# Side-chain changes in a minibinder against phosphoribosylanthranilate isomerase

This site asks a small protein to satisfy several kinds of chemistry at once: strand backbone that needs hydrogen-bond partners, nonpolar side chains that need cover, and charged groups that are costly to bury unpaired. The target is phosphoribosylanthranilate isomerase from Mammaliicoccus sciuri, and the binder has 72 residues. All structures and binding outcomes here come from computation, not experiment.

Target sequence: MFIKCCGFQDKEAIETAVLNHVDAIGFITYPKSKRYVSVEEIKSLSKDIPQTIDIVAVVVNLTMVEIDELNRETSINTLQFHGDESVSFIQEVKEKYPHIKIYKALPANDQLLTNIEAFKNEVDLFLIDTPSKNYGGTGVSYD

Starting binder: RDADLPPALNIFIDDGRITVKINRIDREFVDRIFRIFAEAGVDPDAVSYDPDSGRISASQPVDLDLFLRLLR

Here is the predicted structure of the unmutated complex.
Amino acid sequence: MFIKCCGFQDKEAIETAVLNHVDAIGFITYPKSKRYVSVEEIKSLSKDIPQTIDIVAVVVNLTMVEIDELNRETSINTLQFHGDESVSFIQEVKEKYPHIKIYKALPANDQLLTNIEAFKNEVDLFLIDTPSKNYGGTGVSYD
Amino acid sequence: RDADLPPALNIFIDDGRITVKINRIDREFVDRIFRIFAEAGVDPDAVSYDPDSGRISASQPVDLDLFLRLLR
């Protein structure tokens, strides 16, 4: 079973998740989220997480400049693309950061298989999200 | 390649409260999550399931360490 814990804002909860051997620890970088954390907060929160755990920044339509800042300033090792990011944008990110893991969130709709086919060569893990009216949920898949 | 999805849980932490999102609507995993909340001491009436979003939520704080140990 793959277990991802997301929405962390404090070190005690992160330490608990690490001690319990979760597969991924996620930070939400979308400013309108109640669980938003800044690059500075991620820097402080992520520095002591073992790199054997996927340390995930959940991003929505960030620019390459913003992706660069996350990679430079924090200990993340994984990007979860949750917006409308193109295959070519993800390819550009992987070219610049060849060791980074890529998650892609996809809605569970009638385009799901088409979208999986489009991203499959660039993505290490798909998260299948049940469509909801005003909240993004996340599912998890892996290759 | 492998699009067959084993059970996967996305756990959201909000001020001591836990929301679990399952990767597909699966009665077996919903029942398992309800049992885990009960074993962690959460009042059954405080646990809700929204099938439209696939979310199972407790309206009271939960000991995260205990919850994760029971889940494993």

At the start, the binder's first strand pairs with the target strand from Phe2 to Cys6, while its second helix lies against target Ala13, Thr16 and Asn20. Every mutation is in the binder. Each variant is made from and compared with the working design, the best one up to that point.

## R55E and L71F

With R55E and L71F, computed binding goes down. Binder Arg55, in the fourth strand, had grazed target Gly136 and Gly137, while Leu71 in the second helix had packed against target Met1 and Ile3. The variant has no reliable pose, so the charge reversal cannot be separated from the added bulk.

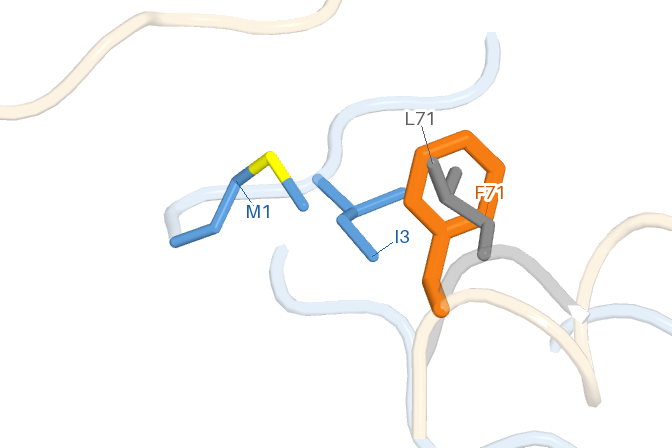
L71F beside target Met1 and Ile3, with the old side chain gray, the new one orange and target residues blue. Throughout, dashed lines are the polar contacts of just the one model drawn; only those that persist from model to model count as bonds in the text.

## R1L, P6Q, D14F and R69G

R1L, P6Q, D14F and R69G leave the ranking about level. In a shifted pose, binder Leu1 finds target Leu113, Phe14 lies against target Lys34 and Arg35, and the Gly69 backbone hydrogen-bonds to target Asn20. Binder Gln6 gives up the proline's packing on target Tyr142, so gains and losses may cancel.

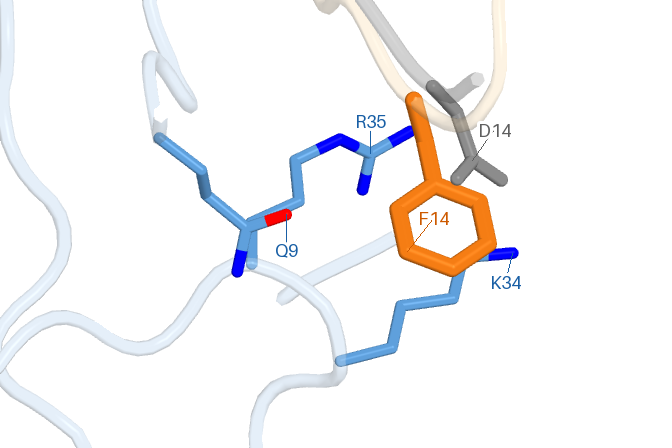
D14F with target Gln9, Lys34 and Arg35.

## A8G and L71F

The predicted effect of A8G with L71F is negative. Glycine removes the first-strand methyl group that rested on target Val140 and makes the backbone more flexible, which could loosen strand pairing. No dependable pose is available to test that idea, and the phenylalanine may contribute.

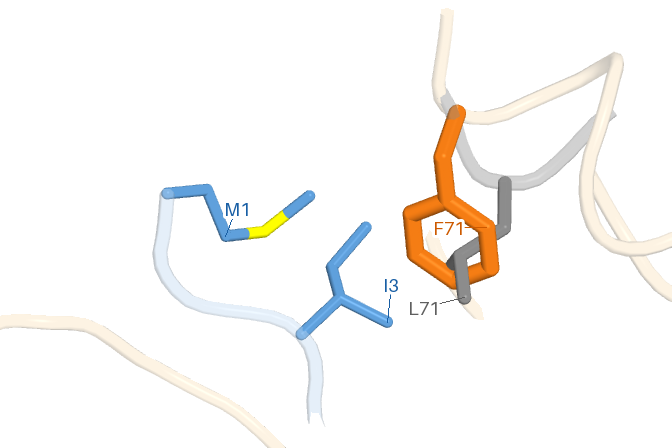
L71F next to target Met1 and Ile3.

## A8I, I11W, D65Y and R69F

Combining A8I, I11W, D65Y and R69F makes the modelled interaction much weaker. Binder Ile11 had packed on target Cys5 within the paired strands, where tryptophan may be too large. Tyrosine also replaces the binder aspartate that hydrogen-bonded to target Asn20. With the pose uncertain, both explanations remain inferences.

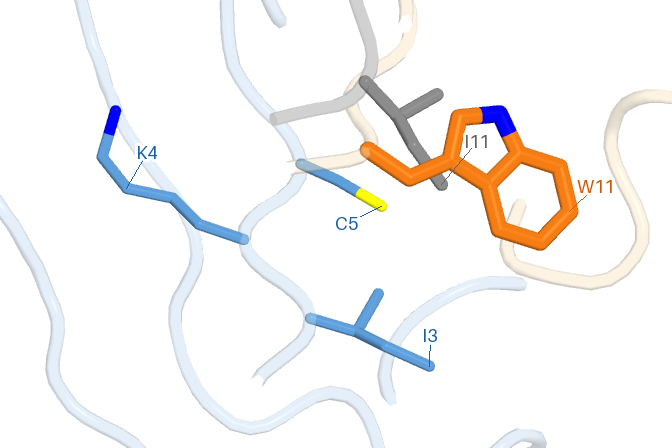
I11W laid onto the earlier design's pose, with target Ile3, Lys4 and Cys5.

## L9I and R32N

Computed binding holds roughly steady with L9I and R32N. Although the pose shifts, binder Ile9 retains the leucine's packing on target Met1 and its backbone bonds to target Phe2 and Lys4, consistent with a conservative swap. In the binder's first helix, Asn32 loses only a glancing contact with target Met1.

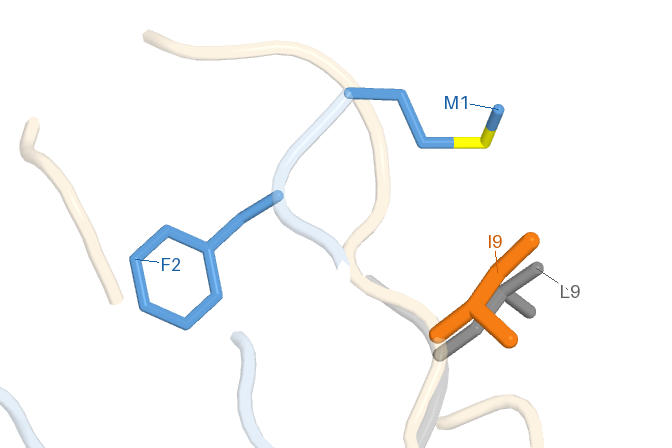
L9I alongside target Met1 and Phe2.

## F12W and R69E

The pairing of F12W and R69E is computed to be unfavorable. Binder Phe12 had packed against target Cys6 and Arg35, whereas Arg69 had only brushed target Asn20. A larger ring might crowd the first site, but the variant cannot be placed with confidence and the charge reversal may also matter.

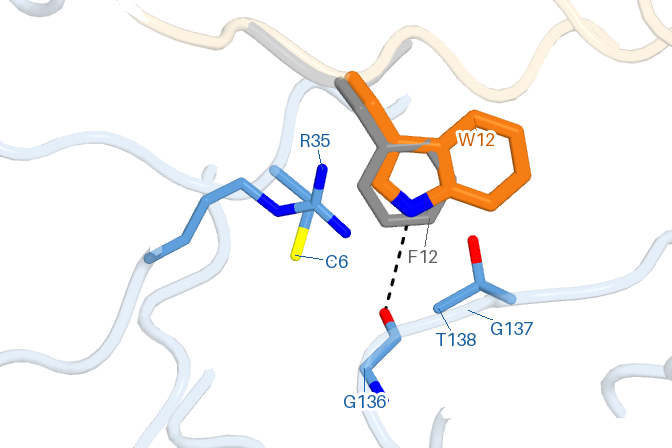
F12W near target Cys6, Arg35 and Gly136 to Thr138.

## A8L, I11V, R69Y and R72E

A variant carrying A8L, I11V, R69Y and R72E ranks about the same. Binder Leu8 reaches target Phe2, Leu125 and Leu127, and Val11 preserves the strand pairing and the contact with target Cys5. Binder positions 69 and 72 remain marginal. The new nonpolar packing yields no net predicted benefit in this combination.

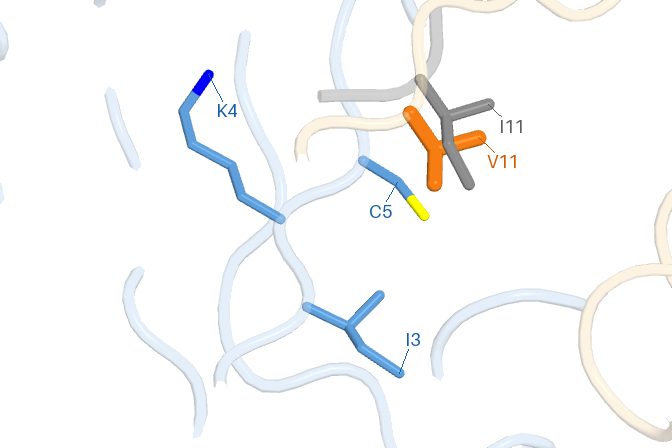
I11V against target Ile3, Lys4 and Cys5.

## R32Y and L71F

Together, R32Y and L71F have a neutral predicted effect. Binder Tyr32 packs on target Met1, which the arginine had scarcely reached, and Phe71 covers target Met1 and Ile3 as leucine did. Phenylalanine therefore can fit here, so it is not a sufficient explanation for the earlier losses.

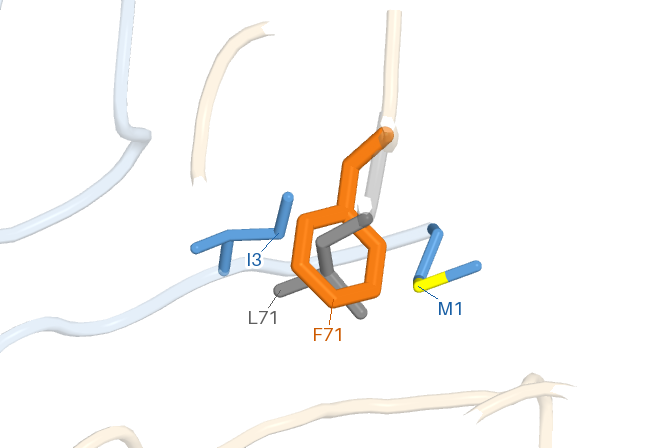
L71F with target Met1 and Ile3.

## D2W and L68A

Computed binding falls sharply with D2W and L68A, and no trustworthy pose remains. Binder Asp2 had no stable contact, but Leu68 in the second helix had packed against target Asn20 and Val22. Shortening it to alanine plausibly leaves a gap, although the tryptophan's role is untested.

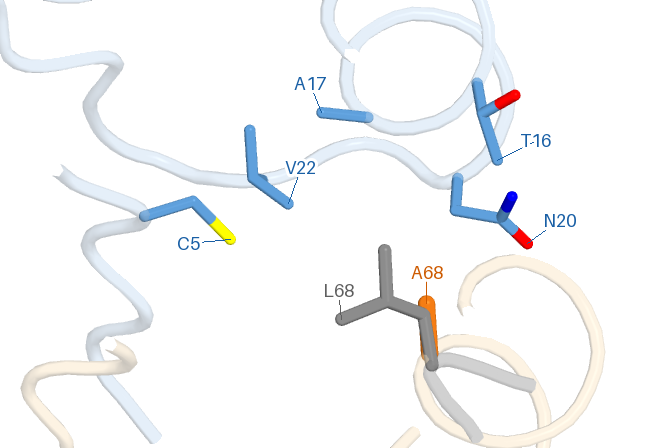
L68A among target Cys5, Thr16, Ala17, Asn20 and Val22.

## R1H, I11L, I13V and L64Y

The modelled interaction is little changed by R1H, I11L, I13V and L64Y. In a shifted pose, binder Leu11 keeps the strand pairing, Tyr64 still covers target Ala13 and Thr16, and His1 stays uninvolved. Binder Val13 loses the packing on target Phe8 and the backbone bond to target Cys6. A new salt bridge from binder Lys21 to target Asp129 may compensate.

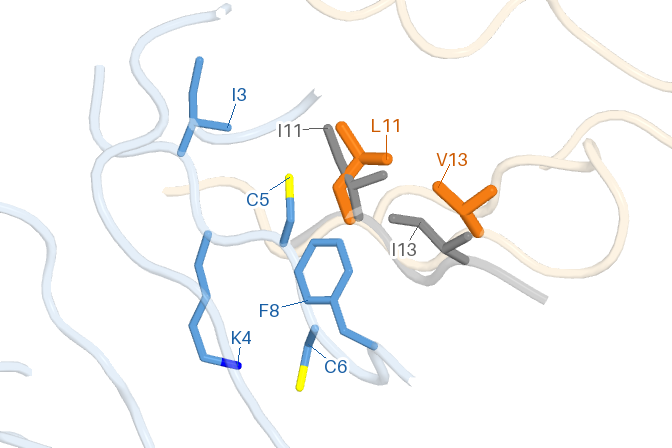
I11L and I13V along target Ile3 to Cys6 and Phe8.

## P7E and I11V

With P7E and I11V, computed binding goes up, and this variant becomes the working design. Binder Glu7, just before the first strand, keeps the backbone bond to target Phe2 but loses the proline's packing on target Met1. Val11 retains the isoleucine's contacts. Elsewhere, binder Pro6 packs on target Leu125 and Leu68 on target Ala17, suggesting better seating. I11V also appeared in a neutral variant, so it cannot take the credit alone.

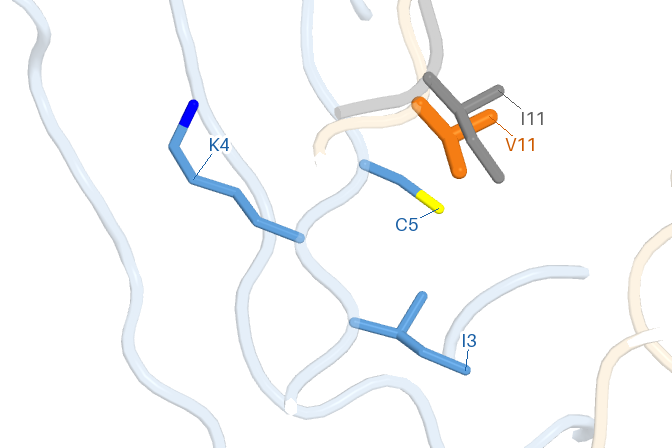
I11V beside target Ile3, Lys4 and Cys5.

## N10T and D65L

The variant with N10T and D65L ranks lower. Binder Thr10, like asparagine, only skims target Lys4 and Cys6. Leu65 still packs on target Thr16 but cannot accept a side-chain hydrogen bond from target Asn20, and that lost bond is the likeliest cost.

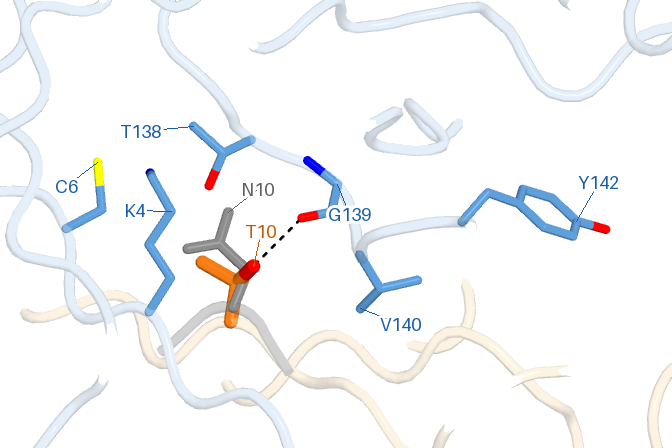
N10T near target Lys4, Cys6, Val140 and Tyr142.

## I13Q and G54A

I13Q and G54A make the modelled interaction much stronger, and both are carried forward. The local contacts do not explain the gain: binder Gln13 loses the backbone bond to target Cys6 and only grazes target Phe8 and Ala13, while Ala54 in the fourth strand just reaches target Thr130. Elsewhere, binder Leu64 now packs on target Phe8, Asn10 on target Lys4 and Arg1 on target Leu113, though Asp52 and Arg72 lose contacts. A wider resettling may be responsible.

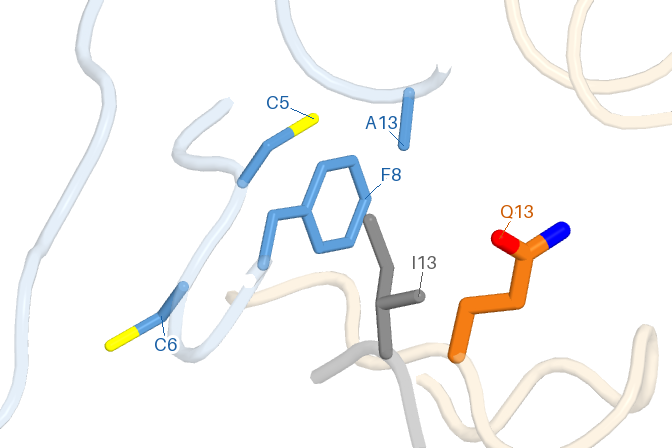
I13Q with target Cys5, Cys6, Phe8 and Ala13.

## R1Y, F29S, R55K and R69Q

R1Y, F29S, R55K and R69Q have little predicted effect. Binder Tyr1 keeps the contact with target Leu113, and Gln69 remains peripheral. Ser29 gives up packing on target Met1, and Lys55 loses the arginine's salt bridge and hydrogen bond to target Asp143. Those lost contacts appear dispensable in this combination.

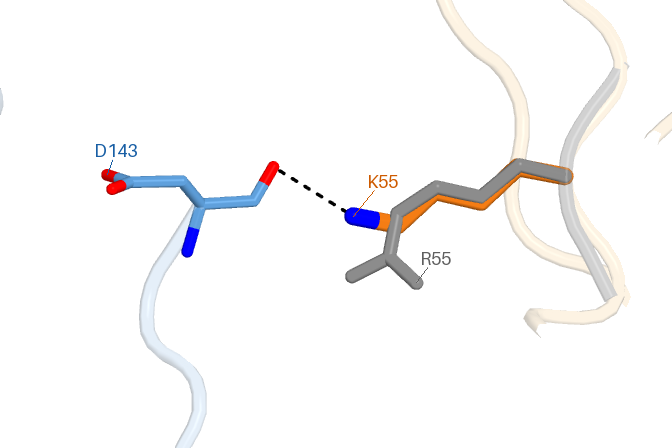
R55K near target Asp143.

## N10E and E28R

N10E with E28R is computed to be favorable, and the pair enters the working design. Binder Glu10 turns the asparagine's hydrogen bond with target Lys4 into a salt bridge and also hydrogen-bonds to target Tyr142, although binder Asp14 loses a salt bridge to target Arg35. Position 28, in the binder's first helix, has no lasting target contact before or after. Charge pairing at position 10 is thus the more plausible cause.

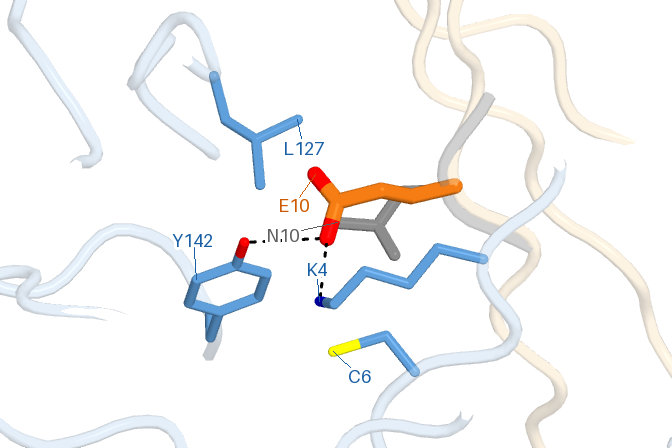
N10E among target Lys4, Cys6, Leu127 and Tyr142.

## R1S, I25P, I36V and A58S

Adding R1S, I25P, I36V and A58S gives a variant that ranks higher and becomes the working design. None of the new residues holds a target contact, and of the old ones only Arg1 brushed the target, at Leu112 and Leu113. The contacts offer no explanation; an effect on the binder's own fold is possible.

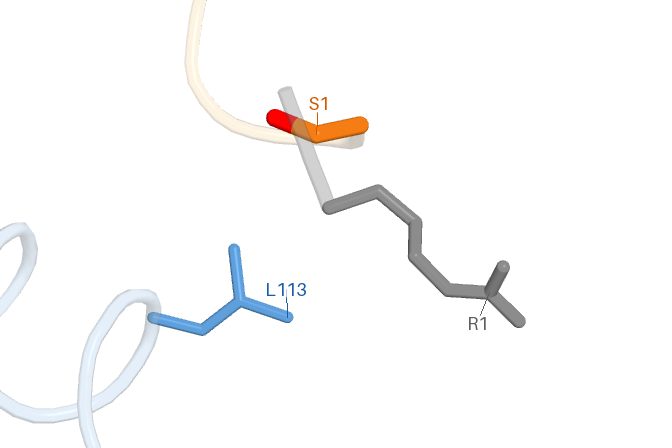
R1S near target Leu113.

## E10Y, N23F, S53H and R72K

Computed binding drops steeply with E10Y, N23F, S53H and R72K. Binder Tyr10 packs on target Lys4 and Leu127 but forfeits the salt bridge. In the binder's loops, Phe23 cannot reproduce the asparagine's hydrogen bonds to the backbone of target Phe126 and Ile128, and His53 loses a backbone bond to target Thr130. These polar losses probably outweigh the new contacts of binder Lys72 with target Ile3 and His21.

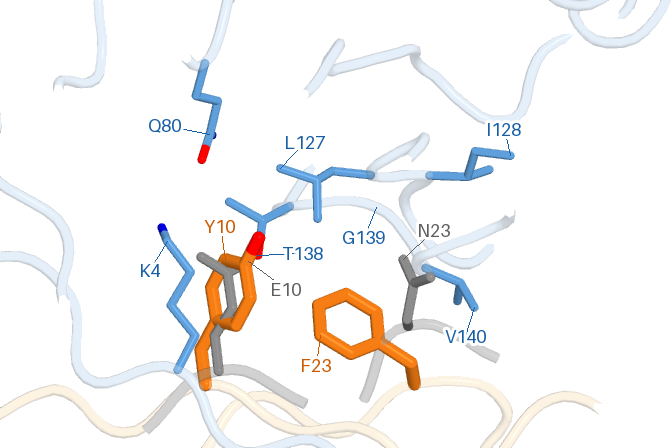
E10Y and N23F with target Lys4, Gln80, Leu127 and Ile128.

## R55Y and R69A

The predicted effect of R55Y and R69A is strongly negative. Little changes locally: binder Tyr55 loses faint contacts with target Thr130 and Ser141, and Ala69 still skims target Asn20. However, the backbone bonds from binder Gln13 to target Arg35 and from binder Ser53 to target Thr130 disappear, suggesting an indirect disturbance.

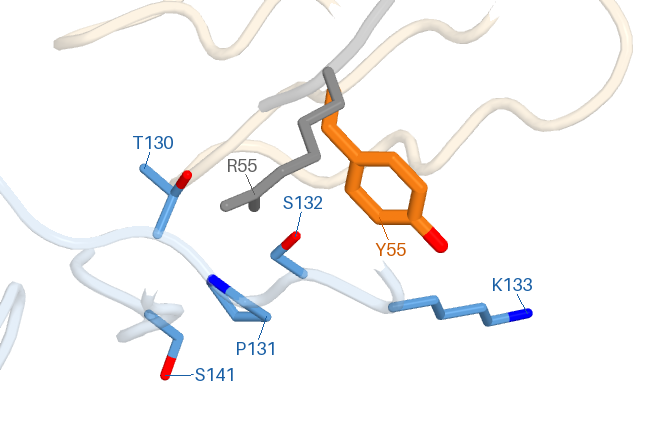
R55Y near target Thr130 to Lys133 and Ser141.

## A8Y and D65E

With A8Y and D65E, the modelled interaction gets weaker. Binder Tyr8 extends its packing from target Phe2 to Leu127. Glu65 keeps the aspartate's charge but loses its hydrogen bond to target Asn20, suggesting that side-chain length matters there. Binder Gln13 also loses its backbone bond to target Arg35.

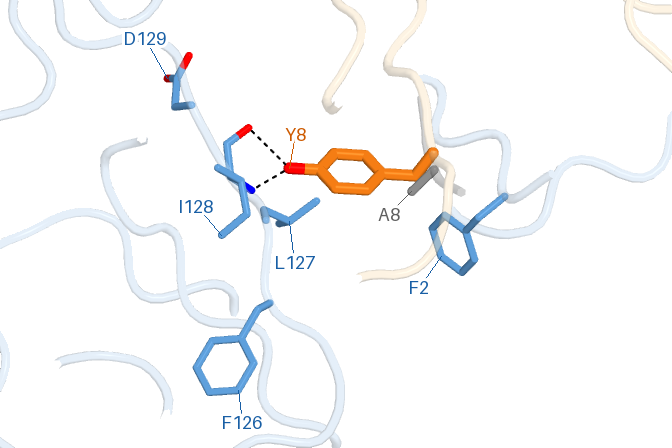
A8Y beside target Phe2 and Phe126 to Asp129.

## The final design and what the target wants

The best design carries R1S, P7E, N10E, I11V, I13Q, I25P, E28R, I36V, G54A and A58S. It ranks far higher than the start, and its interface is predicted with confidence.

Final binder: SDADLPEALEVFQDDGRITVKINRPDRRFVDRIFRVFAEAGVDPDAVSYDPDSARISSSQPVDLDLFLRLLR

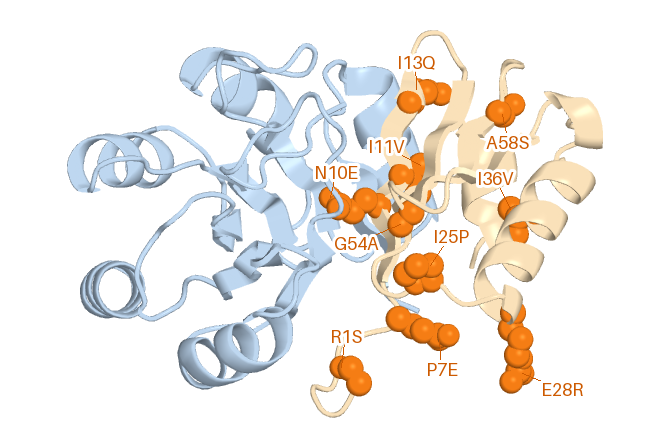
The final complex, with the target pale blue, the binder pale orange and side chains that differ from the start as orange spheres.

The predictions favor backbone pairing of binder positions 7, 9 and 11 with target Phe2, Lys4 and Cys6, using medium aliphatic side chains at 9 and 11. Along that binder strand, they favor glutamate at 10 opposite target Lys4, phenylalanine at 12 against target Cys6 and Arg35, and glutamine at 13, which arrived together with Ala54.

On the binder's second helix, the favored pattern is nonpolar cover: Leu64 over target Phe8, Ala13 and Thr16, Leu68 between target Cys5, Ala17 and Val22, and Leu71 over target Met1 and Ile3. Short polar side chains complete the interface, with binder Asp65 bonding to target Asn20 and binder Asn23 to the backbone of target Phe126 and Ile128. Every variant replacing either ranks lower.

The predictions argue against tryptophan at binder positions 11 or 12, alanine at 68, tyrosine or glutamate at 55, and trading polar partners for aromatic bulk. Because mutations always came in groups, each of these preferences is an inference.